A nanobody against a bacterial dUTP diphosphatase

Our starting design was a 122-residue nanobody that sat with its CDR2 along a strand of the target, a bacterial dUTP diphosphatase, and its CDR3 against the neighbouring surface. Every structure and binding effect here was computed, and none was tested experimentally.

Here is the target: MPSKAYPGDLGFDLYASVDCEIPPSEQAAVGTGITVEMPEGWGGILKDRSSMALKRIYISAGVIDQGYRGEIKALLRNESQVTYKIRRGDKIAQMVPVQVTDWTVMETSGLKDTDRDANGFGSSGK

And here is the starting nanobody: QVQLVESGGGSVQAGGSLRLSCAASGSSISNYAMGWYRQAPGKQRELVAAIDLLLFKIYADFVKGRFTISRDNAKNTVYLQMNSLKPEDTAVYYCKAILSNDPLDEDGISYWGQGTQVTVSS

Backbone model:
Amino acid sequence: MPSKAYPGDLGFDLYASVDCEIPPSEQAAVGTGITVEMPEGWGGILKDRSSMALKRIYISAGVIDQGYRGEIKALLRNESQVTYKIRRGDKIAQMVPVQVTDWTVMETSGLKDTDRDANGFGSSGK
Amino acid sequence: QVQLVESGGGSVQAGGSLRLSCAASGSSISNYAMGWYRQAPGKQRELVAAIDLLLFKIYADFVKGRFTISRDNAKNTVYLQMNSLKPEDTAVYYCKAILSNDPLDEDGISYWGQGTQVTVSS
């Protein structure tokens, strides 16, 4: 029975590259030993594992911009009353690829109509 | 079902470059995540680089920008460009094909090549 892979999984599993401990009410940036180069138009979001969230261990921040080239680290927050132990090789997060949306934010009233600027359109009347 | 053959290994002086190729046959690699691993004598096999179906590239931190993975699905081939080689890079390099969306999946169906030796002398 597979323990890590299911059909339809969309993300990359991230594994701890070091041993570490996170005391109660503290957080740690846990390294994964990898870097990621994302194609144009894509970014990533780190997600908690449900098994860790049940133990009150959460990802605090997880947006990875397309241009980020540093080591991927999972910022894990321990909101339990016991020290959480991580061993090298433990799965600590998942990175989900996200396509960057290229859409225009509009406000329904008060926006100026910038498409009406005809300065570059043969407007010199010459 | 897919067969993988690595080439491009050899001996090189420190600071030099090599380009490894992994030619696949029997199936198209267009449906596989692809990876390069290495194993030095007495050490465990370790990830060097991987590339998924969306062209996300994953590198071990020790690569530090020196290596580049790429794939050419039309030629059914995966490459590893290795620059600024160090003696610590001496190992047998293996190509891996993984039938999974996750190029780091260790439990899914996967296929390995036979390996190509890279030797970097100081």

Numbering is sequential along each chain and follows no antibody scheme. The binder's Lys57, Tyr59 and Asp61 made backbone-to-backbone hydrogen bonds with the target's Glu37, Thr35 and Gly33, respectively. Alongside them, the binder's Leu54, Phe56 and Ile58 covered a hydrophobic surface including the target's Phe12, Ile34 and Trp42. From CDR3, Asp102 and Pro103 also rested on that phenylalanine.

Each mutant was made from the best design so far, which I'll call the incumbent, and compared with it.

1. For the p.Leu104His mutant, we expected binding to be far weaker than the incumbent's. Leu104, in CDR3, had only grazed the target's Asp13 and Ile34, and with histidine there the binder could not be placed reliably. A more polar side chain may have been a poor neighbour for that isoleucine, though such light contacts hardly explained so large a loss.

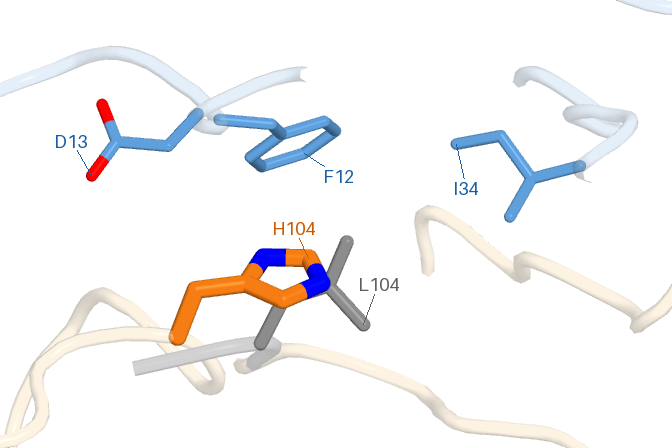
Here is p.Leu104His laid onto the incumbent's pose, with the old side chain gray, the new one orange, and the target's Phe12, Asp13 and Ile34 blue. These views use one predicted model apiece and draw its polar contacts as dashes; some don't hold up in repeat predictions, and the text doesn't count them.

2. Together, p.Phe56Arg and p.Asp102Gly likely made the nanobody a much looser binder. Phe56, in CDR2, had nestled among the target's Phe12, Met38, Pro39, Trp42 and Pro97, while the binder's Asp102 had hydrogen-bonded to the backbone of the target's Asp13. No convincing complex emerged. Burying a charge is costly, and glycine has no side chain to offer, so either mutation could have been responsible.

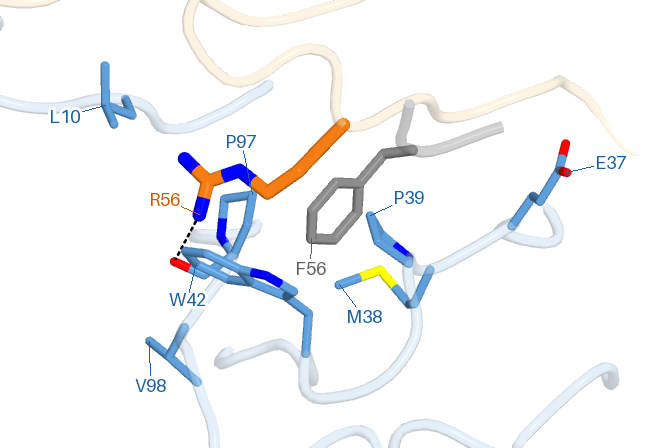
This is p.Phe56Arg among the target's Met38, Pro39, Trp42 and Pro97.

3. The pair p.Asp52Tyr and p.Tyr59Val was predicted to be highly detrimental to binding. In CDR2, Asp52 had brushed the target's Phe12, and Tyr59 had paired its backbone with the target's Thr35. The mutant's position was uncertain. Valine can in principle make the same backbone bond, so perhaps the new tyrosine crowded the interface, or the old one had supported the binder's fold.

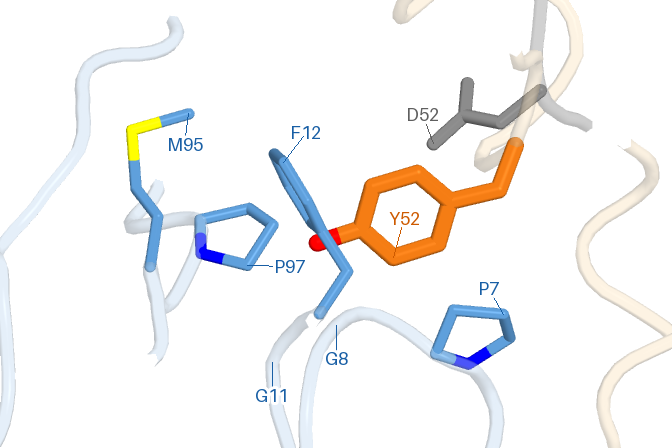
Here we see p.Asp52Tyr near the target's Gly11, Phe12, Met95 and Pro97.

4. On a quick computed pass, p.Phe56Trp, p.Lys57Arg and p.Asp107Trp seemed to hurt binding badly. The binder's Phe56 had occupied the hydrophobic patch, its Lys57 had lain against the target's Glu37, and its Asp107 had just reached the target's Lys4. Tryptophan may have been too bulky for the patch, but with several mutations and no trustworthy pose, that remained a guess.

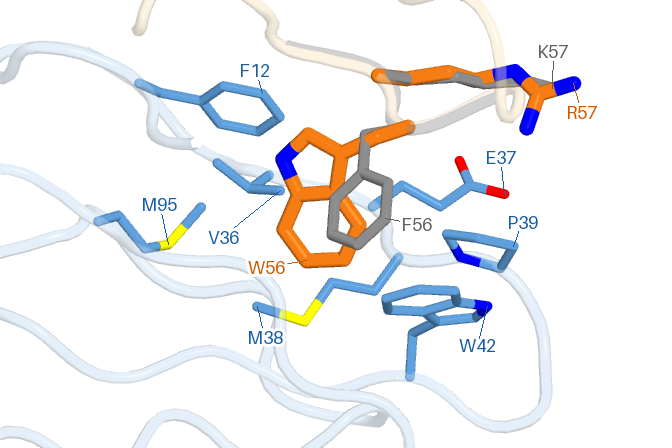
This overlay on the incumbent's pose shows p.Phe56Trp and p.Lys57Arg with the target's Phe12, Glu37 and Trp42.

5. With p.Leu54Lys and p.Phe56Glu, we expected much weaker binding than the incumbent's. Both original CDR2 side chains had pressed against the target's Trp42, and the mutant found no settled position. Charged groups there would presumably have had to shed water and gained little in return.

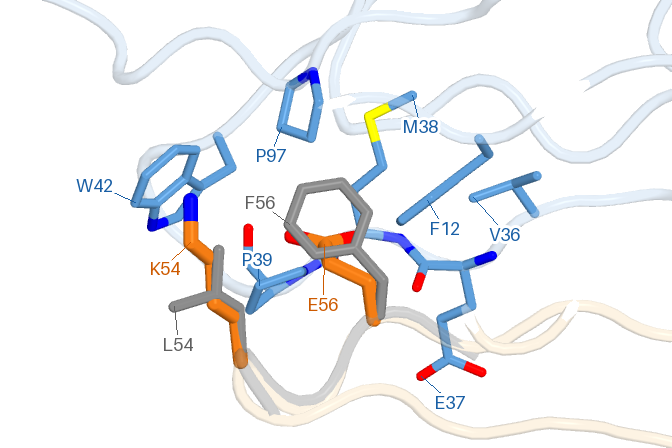
Here p.Leu54Lys and p.Phe56Glu are laid onto the incumbent's pose beside the target's Phe12, Met38, Trp42 and Pro97.

6. Combining p.Lys57Glu, p.Asp105Leu and p.Asp107Gln likely gave a far looser binder. In CDR3, Asp105 had made no lasting contact and Asp107 only a faint one, whereas CDR2's Lys57 had leaned on the target's Glu37. Repulsion between the glutamates was a plausible cause, although there was no dependable pose in which to check it.

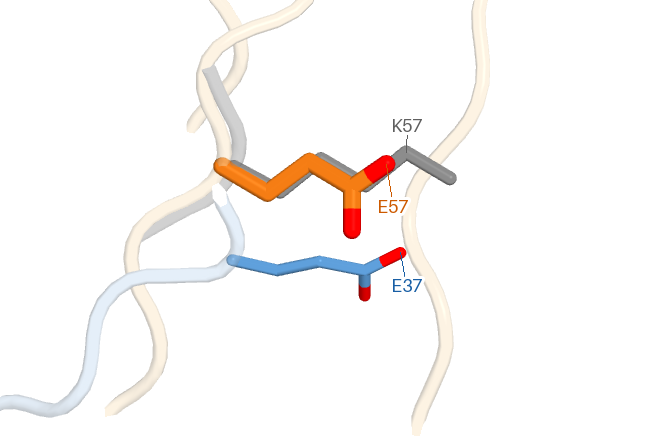
This is p.Lys57Glu, superimposed on the incumbent's pose, next to the target's Glu37.

7. The mutations p.Phe56Tyr and p.Asp102Tyr were likely very detrimental to binding. Both original residues had contacted the target's Phe12, and the model could no longer place the binder with confidence. One mutation added a hydroxyl to a ring in hydrophobic surroundings, and the other replaced a small hydrogen-bonding group with a large ring. Either might have spoiled the fit.

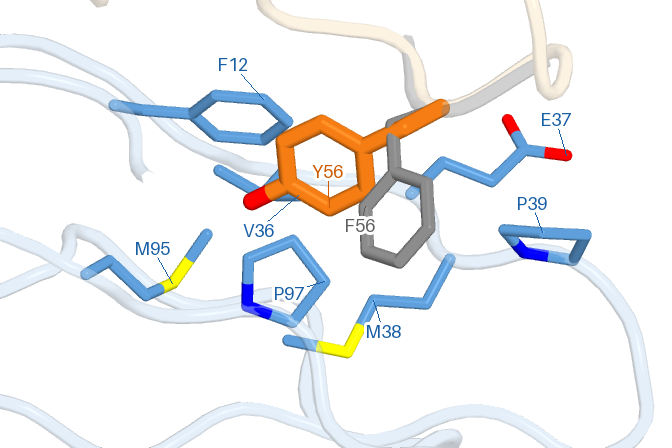
On the incumbent's pose, p.Phe56Tyr appears with the target's Phe12, Val36, Met38 and Pro97.

8. At a glance, p.Leu54Met seemed binding-neutral in the prediction. Methionine lay against the target's Trp42 just as leucine had, and the binder's Asp102 picked up packing against the target's Asp13. One medium-sized hydrophobic side chain apparently served as well as another, and the starting design remained the incumbent.

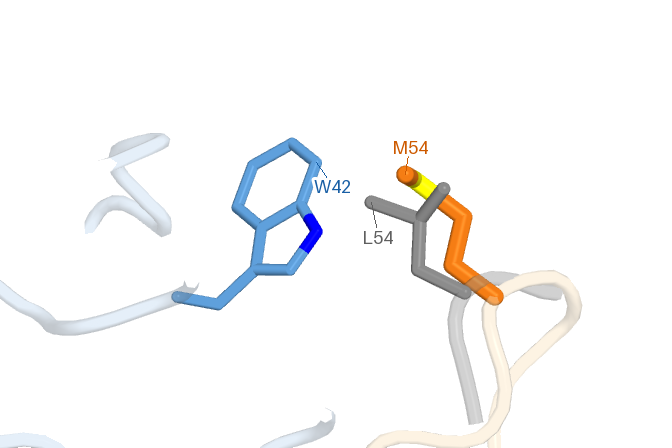
Here is p.Leu54Met beside the target's Trp42.

9. For p.Leu104Phe, we expected stronger binding than the incumbent's. Where leucine had skimmed the target's Asp13 and Ile34, phenylalanine packed against the target's Phe12, and the binder's Leu54 also gained contact with the target's Pro97. Remember that histidine had fared badly here, which suggested that the site favored a hydrophobic ring over a polar one. This mutant became the incumbent.

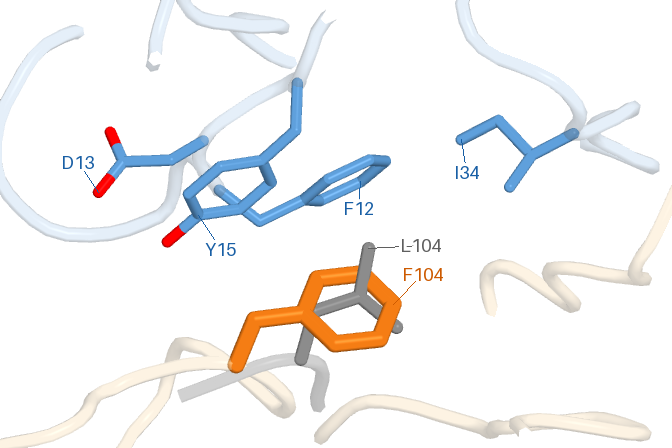
This is p.Leu104Phe with the target's Phe12, Asp13, Tyr15 and Ile34.

10. The mutation p.Ala33Pro likely made the nanobody a much looser binder. Ala33, in CDR1, had no persistent contact with the target, and the mutant had no reliable pose, so contacts offered no explanation. Proline restricts the backbone and may, in this sequence, have disturbed the neighbouring loops.

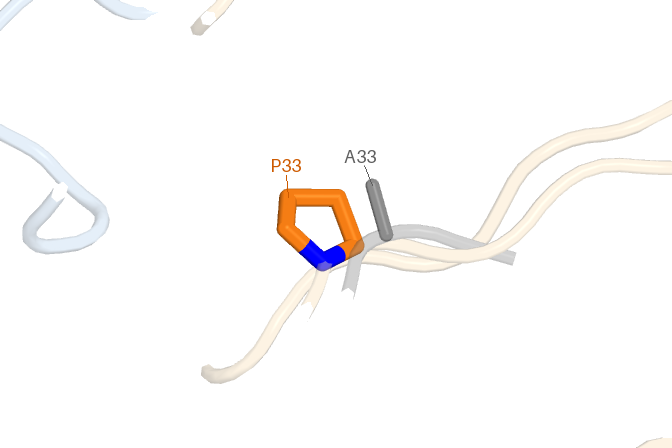
Here is p.Ala33Pro, with no target residue close enough to draw.

11. Together, p.Ala33Pro and p.Lys57Arg were predicted to be strongly detrimental to binding. Arginine preserved the positive charge that lysine had held beside the target's Glu37, yet the binder's placement was again uncertain. Whatever arginine offered, it did not appear to offset the proline.

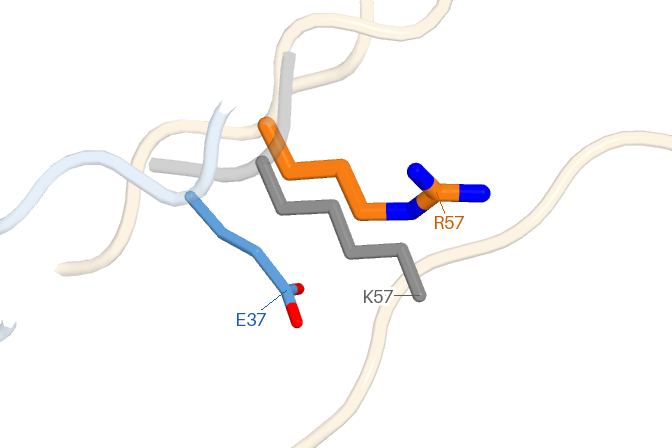
This view shows p.Lys57Arg and the target's Glu37.

12. A quick look at the prediction for p.Glu106Ile suggested that it hurt binding severely. Glu106, in CDR3, had made only glancing contact with the target's Tyr15, too little to explain why no credible complex formed in the model. Perhaps the loop needed a charged, water-facing residue there.

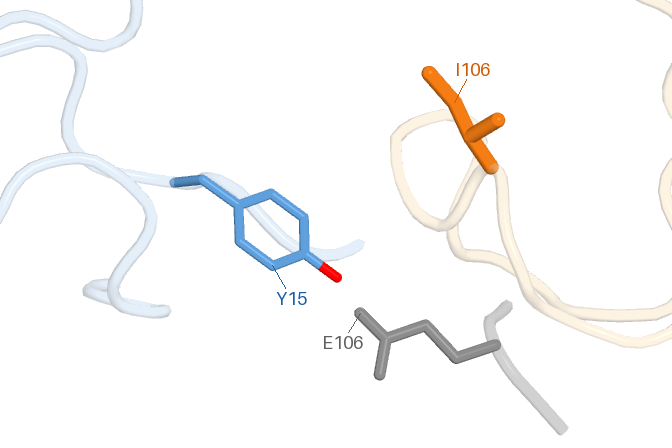
Here p.Glu106Ile is laid onto the incumbent's pose near the target's Tyr15.

13. For the mutant carrying p.Ala33Pro, p.Asp52Thr and p.Lys57Arg, we expected stronger binding than the incumbent's. The binder's Arg57 kept the backbone bond to the target's Glu37 and added a salt bridge to it, while Pro33 and Thr52 made no steady contact with the target. In CDR3, Asn101 lost a hydrogen bond to the backbone of the target's Asp9, and Asp102 lost its hold on the target's Phe12 and Asp13. Now, only p.Asp52Thr separated this from mutant 11, so it made the difference in this background, possibly by removing a charge near the target's Phe12. All three mutations were carried forward.

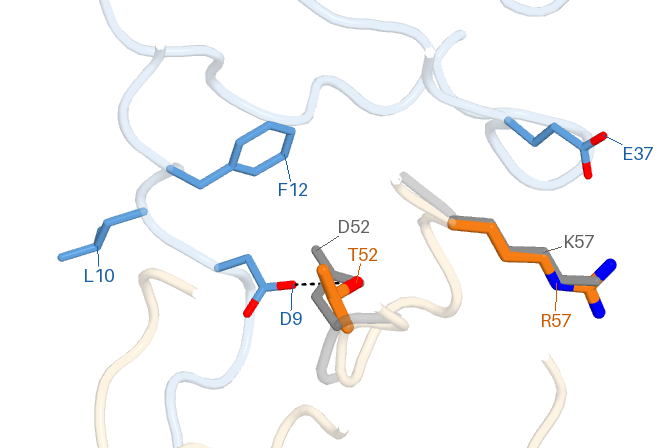
These are p.Lys57Arg and p.Asp52Thr with the target's Asp9, Leu10, Phe12 and Glu37.

14. The pair p.Ile98Thr and p.Leu99Arg likely made the nanobody a tighter binder. Neither new CDR3 residue touched the target consistently, although Leu99 had grazed the target's Lys4 and Tyr6. Further along the loop, Asn101 regained its bond to the backbone of the target's Asp9 and settled against the target's Leu10. That pointed to an indirect effect on loop shape, and both mutations joined the incumbent.

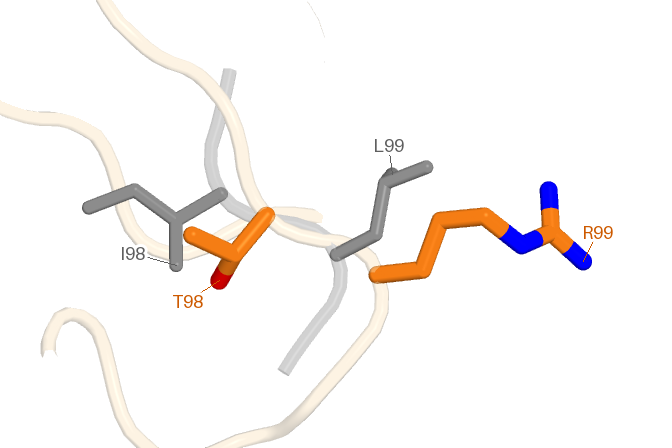
Here are p.Ile98Thr and p.Leu99Arg, with no target residue near enough to show.

15. The combination of p.Phe56Tyr, p.Asn101Met and p.Asp102Trp was likely very detrimental to binding. The pose shifted. The binder's Tyr56 kept its hydrophobic neighbours, added the target's Phe12 and Gly43, and hydrogen-bonded to that glycine's backbone. In CDR3, however, the incumbent had bonded to the backbone at the target's Asp9 and, once again, Asp13. Those bonds vanished, with Met101 merely brushing the target's Asp9 and Trp102 lying on the target's Tyr6. These losses may have outweighed the new contacts, or the tyrosine may itself have displaced the binder.

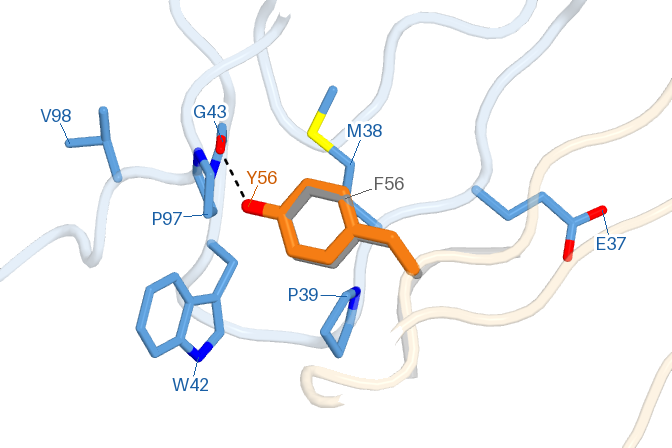
This is p.Phe56Tyr among the target's Met38, Pro39, Trp42, Gly43 and Pro97.

16. On a quick pass, p.Asn101Gly seemed neutral for modelled binding. Glycine gave up the hydrogen bond to the target's Asp9 and only skimmed that stretch. Meanwhile, the binder's Leu53 gained contact with the target's Leu10, and its Phe104 lost contact with the target's Tyr15. The asparagine's bond therefore looked dispensable on its own, and the incumbent stayed as it was.

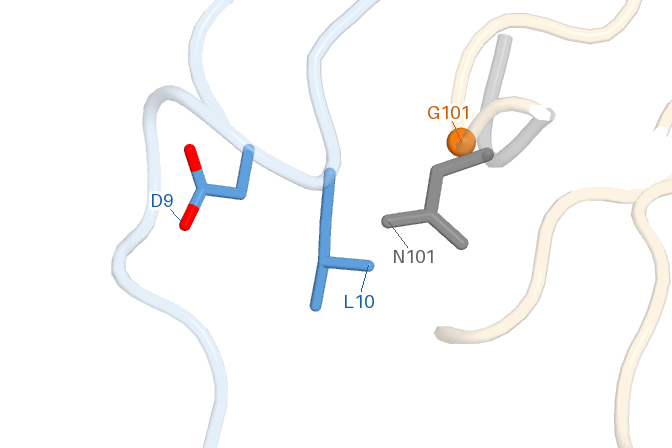
Here is p.Asn101Gly beside the target's Asp9 and Leu10.

17. For p.Gly108Ala, we expected binding to be stronger than the incumbent's. Neither residue at this CDR3 position held a steady contact with the target, and the binder's Asn101 actually lost its packing against the target's Leu10, so contacts did not explain the gain. Alanine is less flexible than glycine and may have steadied the loop. The mutation was kept.

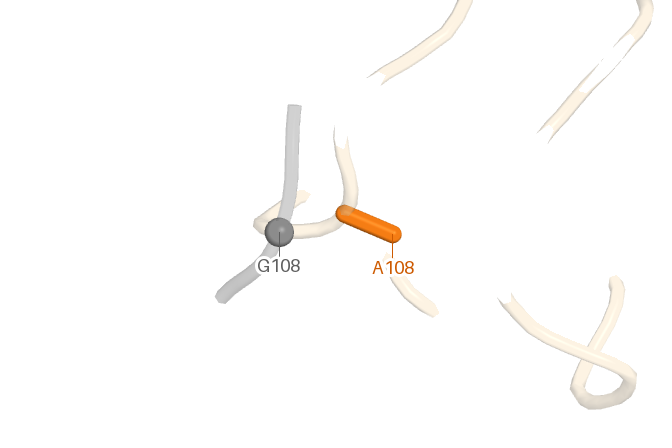
This is p.Gly108Ala, with no target residue within drawing distance.

That made mutant 17 the best design overall, with a confidently modelled interface and far better predicted binding than the start. It carried p.Ala33Pro, p.Asp52Thr, p.Lys57Arg, p.Ile98Thr, p.Leu99Arg, p.Leu104Phe and p.Gly108Ala.

Here is its sequence: QVQLVESGGGSVQAGGSLRLSCAASGSSISNYPMGWYRQAPGKQRELVAAITLLLFRIYADFVKGRFTISRDNAKNTVYLQMNSLKPEDTAVYYCKATRSNDPFDEDAISYWGQGTQVTVSS

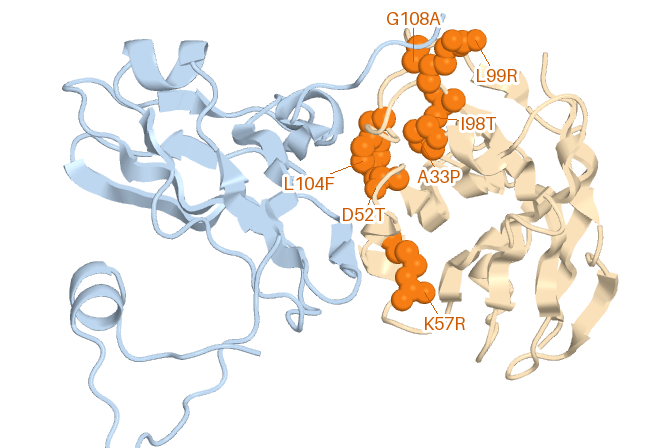
In the whole final complex, the target is pale blue and the binder pale orange, with orange spheres for side chains that differ from the start.

So what did this target want from a binder? The predictions favored backbone pairing from binder positions 57, 59 and 61 to the target's Glu37, Thr35 and Gly33, with hydrophobic side chains alongside. That meant leucine or methionine at 54 against the target's Trp42, phenylalanine at 56 among the target's Met38, Pro39, Trp42 and Pro97, and the unvaried isoleucine at 58 against the target's Phe12 and Ile34. Arginine at 57 supplied a salt bridge, although its benefit was never isolated.

In CDR3, the predictions favored phenylalanine at 104, which ended up against the target's Tyr15 and Ile34. Small polar residues at 101 and 102 hydrogen-bonded to the target's Asp9 and Tyr15, respectively, though 101 also tolerated glycine. Away from direct contact, the models preferred threonine at 52 in the company of Pro33 and Arg57, threonine and arginine together at 98 and 99, and alanine at 108.

As for what to avoid in the binder, the predictions argued against histidine at 104, isoleucine at 106, and proline at 33 while aspartate remained at 52. Every mutant that replaced Phe56 or Asp102, charged position 54 or reversed the charge at 57 also fared far worse, but those mutations always came with others, so treat them as cautions.